# Mutating a minibinder against an Asgard HD domain protein

A tryptophan, with its broad, flat indole ring, was the landmark of the binding site on this HD domain-containing protein from the Asgard group. Around it lay a mostly helical surface of lysines, polar side chains and hydrophobic patches. The starting binder had 69 residues and two helices. All structures and effects described here were predicted, and none came from a binding measurement.

Target sequence: MFENSKSMKEYQNRFPTWRLNLVLTIIQKKLVETTLETRELPLVWSQMHMYSTMQLAKLLALKRGINPELASLTCALHDIHTLLTGSRKEHGVNAEKHLREIVNEYNQKSQGKLPEITNEEVDRMIAAIAVHSDKTTTSNDSLAELLKDVDSLDSYLHGLIQGKQSGRIPRGNKVLKEFNIDFLIEE

Starting binder sequence: SDDFEFLLFLLLAQLKLDMQTIKFNLKLYDDEDKGSDEQEEEFEEFKKKRDKRMDEYDEEWEEYEKKRQ

A model of the two together, with the target as the first chain:
Amino acid sequence: MFENSKSMKEYQNRFPTWRLNLVLTIIQKKLVETTLETRELPLVWSQMHMYSTMQLAKLLALKRGINPELASLTCALHDIHTLLTGSRKEHGVNAEKHLREIVNEYNQKSQGKLPEITNEEVDRMIAAIAVHSDKTTTSNDSLAELLKDVDSLDSYLHGLIQGKQSGRIPRGNKVLKEFNIDFLIEE
Amino acid sequence: SDDFEFLLFLLLAQLKLDMQTIKFNLKLYDDEDKGSDEQEEEFEEFKKKRDKRMDEYDEEWEEYEKKRQ
Repeated sequence: MFENSKSMKEYQNRFPTWRLNLVLTIIQKKLVETTLETRELPLVWSQMHMYSTMQLAKLLALKRGINPELASLTCALHDIHTLLTGSRKEHGVNAEKHLREIVNEYNQKSQGKLPEITNEEVDRMIAAIAVHSDKTTTSNDSLAELLKDVDSLDSYLHGLIQGKQSGRIPRGNKVLKEFNIDFLIEE
Repeated sequence: SDDFEFLLFLLLAQLKLDMQTIKFNLKLYDDEDKGSDEQEEEFEEFKKKRDKRMDEYDEEWEEYEKKRQ
């Protein structure tokens, strides 16, 4: 946290979200174009999950010293395969194609107005997203750990049934503890 | 640090800014007749409005903070 002042403007100026906002715009336009009759999860549920993890990611990134826009972009895009195709099959690994297409469109639309999303950022997001479904292992990349933790907490918030071996409950409780929320997820 | 109420205000302000900016972006890029200079001018105007809105959010927080003491 920024201890010298509590200012929402200071946070937004230091950690802008202009790139995130345009990426979300691109995603929403694609969702209108690709609304399917058959989906493994309702579209509203998937969109709520996207926005919920995105906002949690910004706050957790501040606590962990990770760039909040990069963290929120990673969360916004982590389920992009399911969002665009309706399928959860290998959705972490299959996200790469969609993510690269969206970033290319972002860099084209934003040229001259906003900074690029760099190749380093893209590679880091893809790597985190590819492994995010395995909550039982620890990644050496703090972005991947953030995504696993936020996704785990949000699964609880969406009422998802937690398997004992999923690894989600310890990760969700870690996030609650980091925010000093005196509540323990059980089961 | 541990000020949960400030974090909540921050989250709500950022959510409002995100939604307003997405709405602006949709409008900006729907008009195929706009040239890149016109788009840039509208974007700069929106940035100024967004900056003023952030000042308003900080005033709301300051007022709330005085009341909770």

Each variant was built on the current lead, the best design up to that point, and compared with it. Mutations were carried forward only where stated. Residues labelled "target" belong to the target, and all others to the binder.

## K47S/R50M/W61K

Lys47 and Arg50 lay against target Trp18, with Arg50 also hydrogen bonding to target Asn21. Trp61 grazed target Lys6 and Met8. Compared with the starting design, K47S/R50M/W61K produced much looser predicted binding.

No reliable complex emerged. Long, positively charged side chains suit the face of an indole ring, so losing them may have hurt, though W61K could also have contributed.

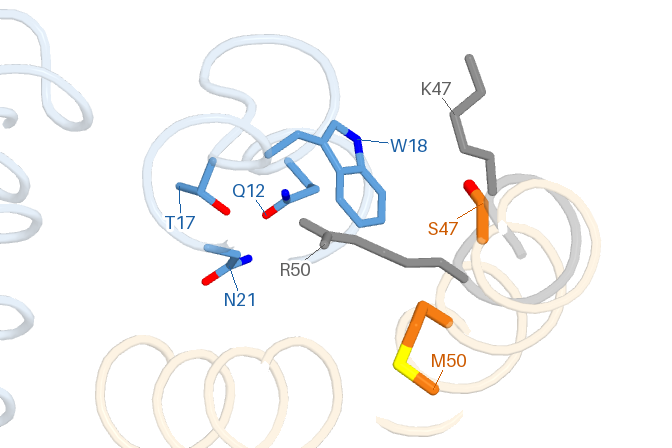
R50M and K47S near target Trp18 and Asn21, with old side chains in gray, new ones in orange and target residues in blue. Throughout, dashed lines are the polar contacts of just the one model drawn; some don't hold up in repeat predictions, and the text doesn't count them.

## L11V/Q14N/F43W

Leu11 rested on target Leu59, Gln14 only brushed target Gln12 and Lys58, and Phe43 contacted target Trp18, Lys113 and Leu114. Due to L11V/Q14N/F43W, the modelled interaction was reinforced, and this variant became the current lead.

Val11 touched both target Lys58 and Leu59, Asn14 hydrogen bonded to target Gln12, Thr17 and Lys58, and Trp43 kept only the contact with target Trp18. Phe4 and Leu7 also gained contacts with target Phe179 and Leu62, respectively. Shorter side chains may have let the first helix settle closer, although no mutation was tested alone.

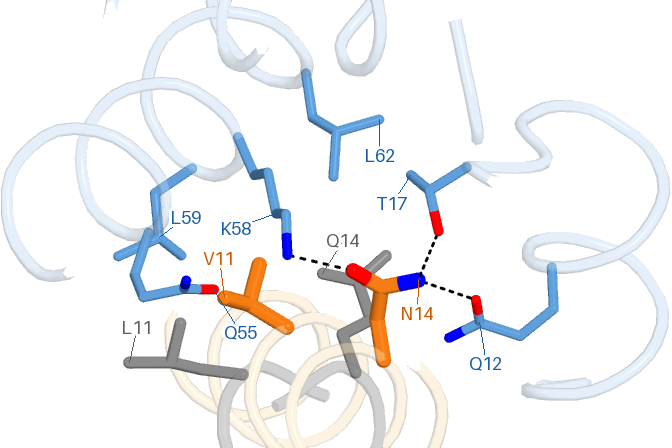
Q14N and L11V beside target Gln12, Thr17, Lys58 and Leu59.

## L7Y/A13D/D18Y

Leu7 lay on target Leu62, and Ala13 skimmed target Gln12. Asp18 formed a salt bridge with target Lys58 and hydrogen bonds with target Thr17 and Asn21. As a result of L7Y/A13D/D18Y, predicted affinity decreased sharply.

The binder could not be placed with confidence. Tyrosine at 18 removed the charge and added a bulky ring among polar partners, a plausible cause among the three changes.

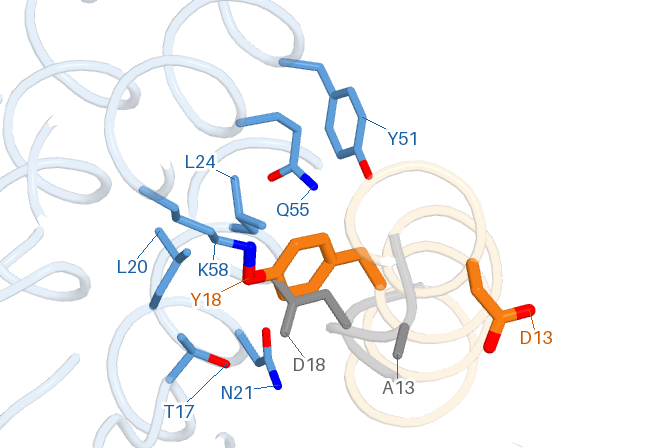
D18Y and A13D with target Thr17, Asn21, Gln55 and Lys58.

## L17I/I22S/N25D

Leu17 touched target Gln12, Ile22 sat against target Asn21 and Leu24, and Asn25 hydrogen bonded to target Thr25. In the model, L17I/I22S/N25D rendered the binder far less sticky toward the target.

Neither Ile17 nor Ser22 held a steady contact, and Asp25 switched to target Asn21 and Leu22. Asp18 lost its hydrogen bond to target Thr17. Serine was probably too small and polar to cover target Leu24, and the other changes may have added to the loss.

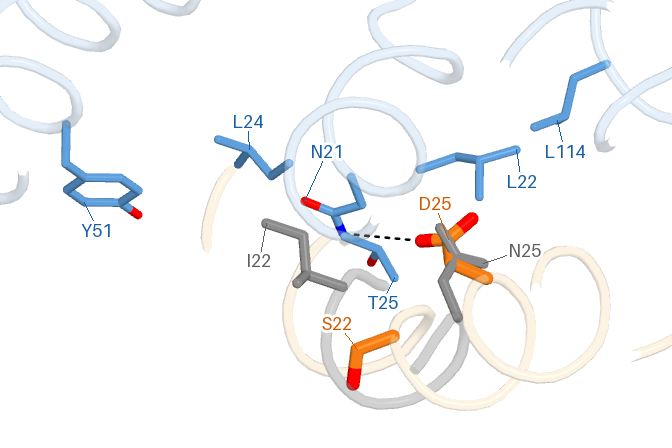
N25D and I22S near target Asn21, Leu22, Leu24 and Thr25.

## F9H/V11I/R50Q

Phe9 contacted target Met8, Val11 met target Lys58 and Leu59, and Arg50 lay on target Trp18. Against the target, the F9H/V11I/R50Q form was predicted to perform worse than the current lead.

Gln50 still reached target Trp18, but Ile11 kept only target Leu59, and His9 had no lasting partner. Phe6 also slipped off target Met8. A methionine's greasy side chain likely suited phenylalanine better than the more polar histidine.

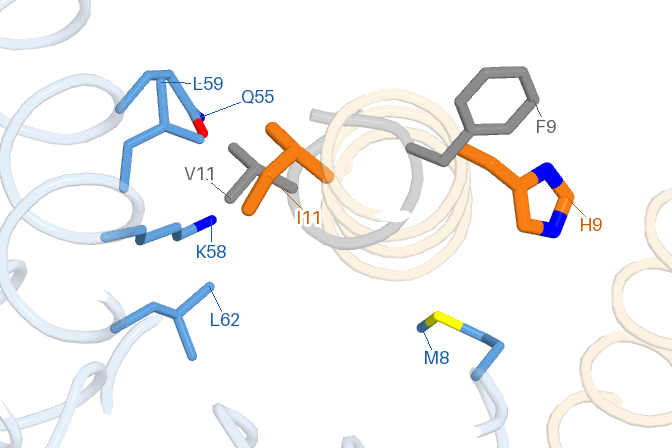
V11I and F9H with target Met8, Lys58 and Leu59.

## D18S/D58E

Asp18 linked target Thr17, Asn21 and Lys58. Asp58 hydrogen bonded to the side chain of target Ser7 and the backbone of target Met8 and Lys9. Compared with the current lead, D18S/D58E produced looser predicted binding.

Ser18 kept only a hydrogen bond to target Asn21, and Asn14 lost its bond to target Gln12. Glu58 held the backbone bonds but not the one to target Ser7. Both sites appeared to suit a short carboxylate, since serine lacked the charge and glutamate extended it farther.

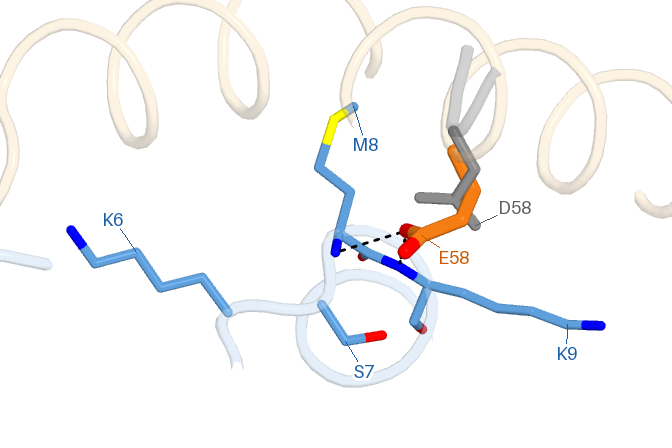
D58E beside target Ser7, Met8 and Lys9.

## L7P/L10E

Leu7 touched target Leu62, while Leu10 nestled among target Met8, Tyr11, Gln12 and Leu62. Due to L7P/L10E, the modelled interaction was severely undermined.

The binder shifted position. Pro7 met target Phe2 and Leu62, and Glu10 retained only target Met8 and Tyr11. Proline tends to disrupt a helix, and a charge is costly in a largely hydrophobic spot, so either could have been responsible.

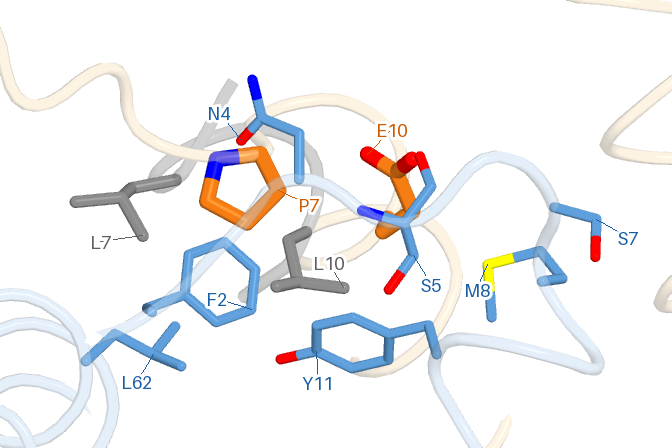
L10E and L7P near target Phe2, Met8, Tyr11 and Leu62.

## V11E/L15N

Val11 lay against target Lys58 and Leu59, and Leu15 lightly touched target Gln55 and Lys58. As a result of V11E/L15N, computed affinity fell steeply.

No dependable binding arrangement was found. Glutamate might seem a natural partner for target Lys58, but position 11 also faced target Leu59, where burying a charge was probably unfavorable. The share due to L15N was unknown.

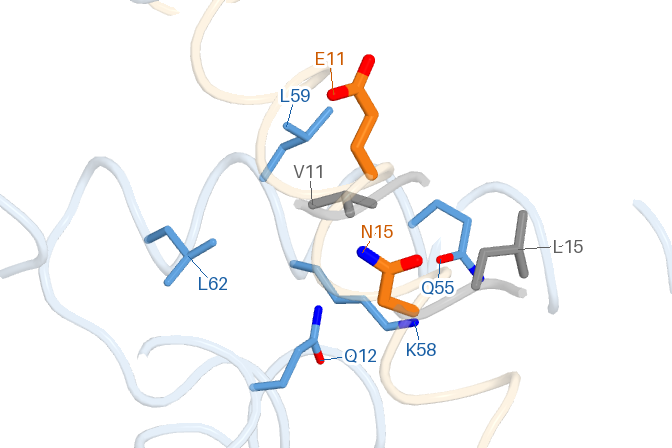
V11E and L15N, laid onto the earlier design's pose, near target Gln55, Lys58 and Leu59.

## L17H/D51N/M54Y

Leu17 contacted target Gln12, Asp51 formed a salt bridge with target Lys9, and Met54 touched both of those target residues. L17H/D51N/M54Y rendered the binder less sticky toward the target in the prediction.

His17 reached target Trp18 and Asn21, and Tyr54 added contact with target Met8 and a hydrogen bond to target Gln12. However, Asn51 could not form the salt bridge, and Leu10 and Asn14 no longer packed against target Gln12. The new contacts apparently did not make up for the displaced ones.

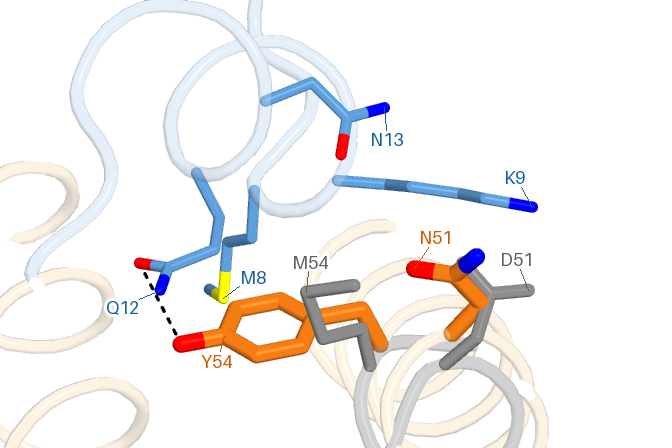
M54Y and D51N with target Met8, Lys9 and Gln12.

## F6V/A13L/D58S

Phe6 covered target Lys6, Ser7, Met8 and Tyr11, Ala13 grazed target Gln12, and Asp58 held the target stretch from Ser7 to Lys9. Against the target, the F6V/A13L/D58S form was predicted to perform far worse than the current lead.

The binder moved, leaving Val6 and Ser58 barely in contact and Leu13 without a stable partner. Removing both the ring and the carboxylate probably released the grip around target Met8.

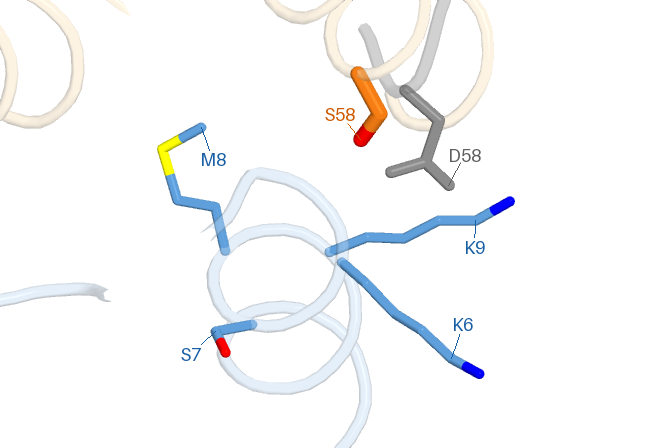
D58S beside target Ser7, Met8 and Lys9.

## L7D/L28M

Leu7 rested on target Leu62, and Leu28 had no persistent target contact. Compared with the current lead, L7D/L28M produced tighter predicted binding, and this variant took its place.

Asp7 still touched target Leu62, Met28 remained off the interface, and Tyr29 gained contact with target Thr25. These contacts did not readily explain the gain. Aspartate may have suited the nearby target Lys63, but no salt bridge appeared.

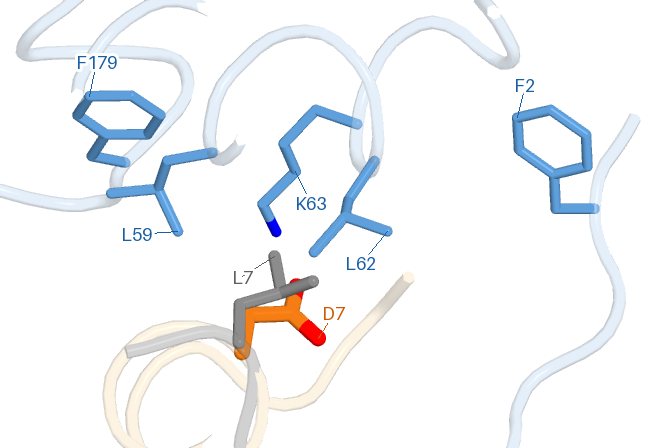
L7D near target Leu59, Leu62 and Lys63.

## A13N/E41K

Ala13 brushed target Met8 and Gln12, while Glu41 made no steady contact. With A13N/E41K, the modelled interaction was essentially undisturbed.

Asn13 leaned on target Met8 as Phe6 and Phe9 lost their contacts there, and Lys41 stayed clear of the target. Gains and losses around the methionine may have cancelled out.

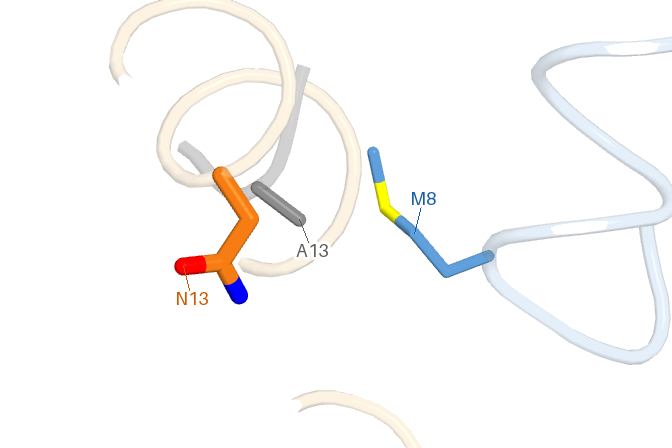
A13N next to target Met8.

## L17M/M19L/T21V

Leu17 lay on target Gln12, Met19 skimmed target Tyr51, and Thr21 contacted target Trp18 and Asn21. As a result of L17M/M19L/T21V, predicted affinity dropped greatly.

Val21 kept the same partners, but Met17 and Leu19 held none, and the salt bridge from Asp51 to target Lys9 disappeared. The contacts only partly explained so large an effect. Every replacement of Leu17 had lost target Gln12, hinting that leucine's shape mattered.

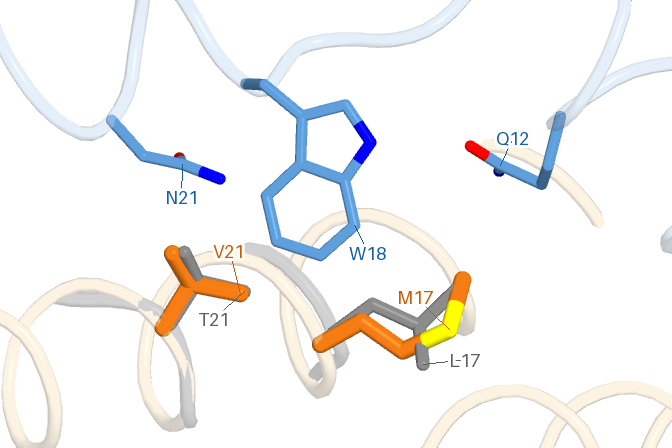
T21V and L17M with target Gln12, Trp18 and Asn21.

## F9H/L15A

Phe9 touched target Met8, and Leu15 lay against target Gln55. F9H/L15A rendered the binder much less sticky toward the target, according to the model.

No convincing complex formed. This second setback involving His9 suggested a preference for phenylalanine, although the pair alone could not separate that from the trimming of Leu15.

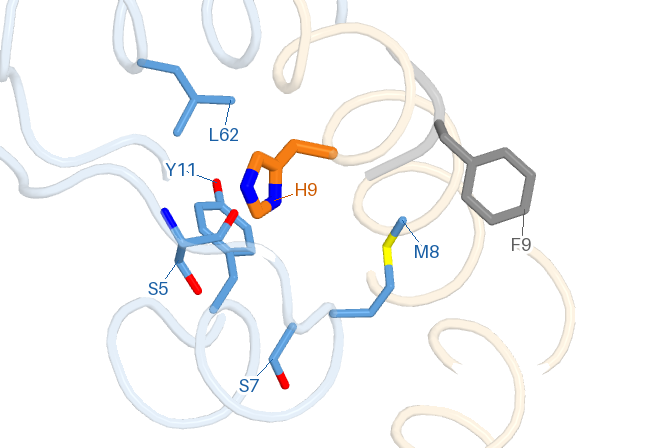
F9H, laid onto the earlier design's pose, near target Ser7, Met8 and Tyr11.

## L15A/I22V

Leu15 contacted target Gln55, and Ile22 met target Asn21 and Leu24. Against the target, the L15A/I22V form was predicted to perform on a par with the current lead.

Ala15 made only glancing contacts, while Val22 kept both partners, as serine had not. A branched hydrophobic side chain seemed sufficient at 22. The tolerance of Ala15 here also pointed to F9H as the likelier problem in the preceding variant.

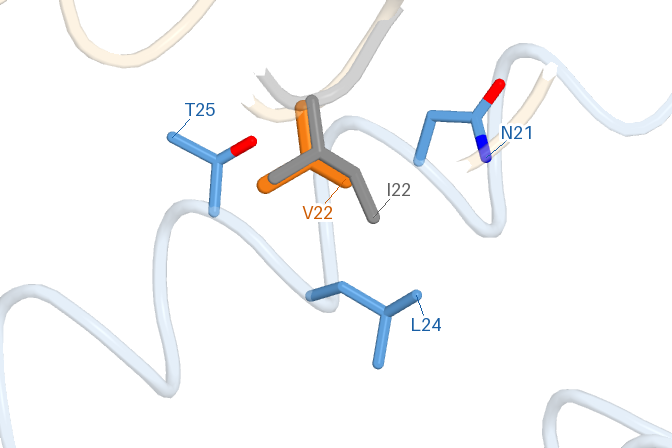
I22V beside target Asn21, Leu24 and Thr25.

## L8I/A13N/Y29L

Leu8 grazed target Leu59, and Ala13 grazed target Met8 and Gln12. Tyr29 contacted target Thr25, Lys29 and Lys109 and hydrogen bonded to target Glu105. Compared with the current lead, L8I/A13N/Y29L produced roughly equivalent predicted binding.

Ile8 sat more firmly on target Leu59, Asn13 only brushed target Met8, and Leu29 kept just target Lys29. Either the tyrosine's contacts contributed little, or packing elsewhere compensated.

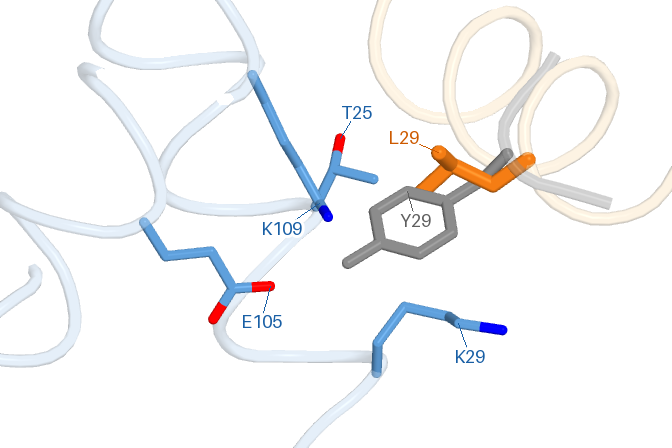
Y29L near target Thr25, Lys29, Glu105 and Lys109.

## The final design and what the target wanted

The best design carried L7D/L11V/Q14N/L28M/F43W. It was predicted to bind better than the start, with a confidently modelled interface.

Final binder sequence: SDDFEFDLFLVLANLKLDMQTIKFNLKMYDDEDKGSDEQEEEWEEFKKKRDKRMDEYDEEWEEYEKKRQ

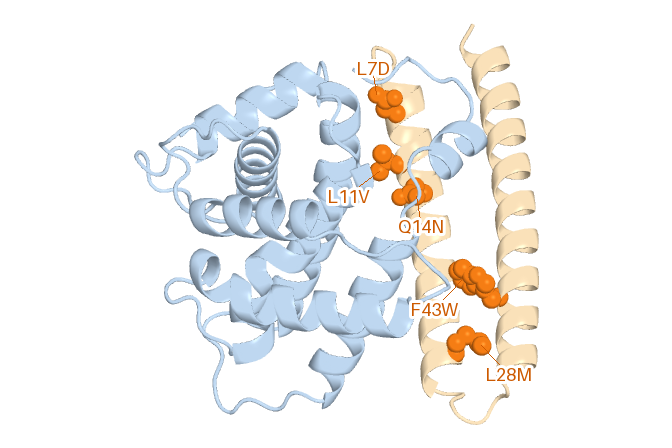
The final complex, with the target in pale blue, the binder in pale orange and side chains that differ from the start as orange spheres.

The predictions favored hydrophobic cover for target Met8 from Phe6, Phe9 and Leu10, a compact valine at 11 against target Leu59, leucine at 17, and isoleucine or valine at 22. Target Trp18 was surrounded by Thr21, aromatics at 43 and 46, and long basic side chains at 47 and 50.

The favored polar partners were short. Asn14 and Asp18 engaged target Thr17 and Lys58, Asp58 held the target backbone at Met8 and Lys9, and Asp51 and Asp55 paired with target Lys9. Aspartate was accepted at 7, and there appeared to be some freedom at 8, 15, 28, 29 and 41, with asparagine tolerated at 13.

The predictions disfavored variants with charge at 10 or 11, histidine at 9, proline or tyrosine at 7, serine at 22, or replacements for Leu17, Asp18, Arg50 or Asp58. Because mutations always came in groups, these single-position preferences remained inferences.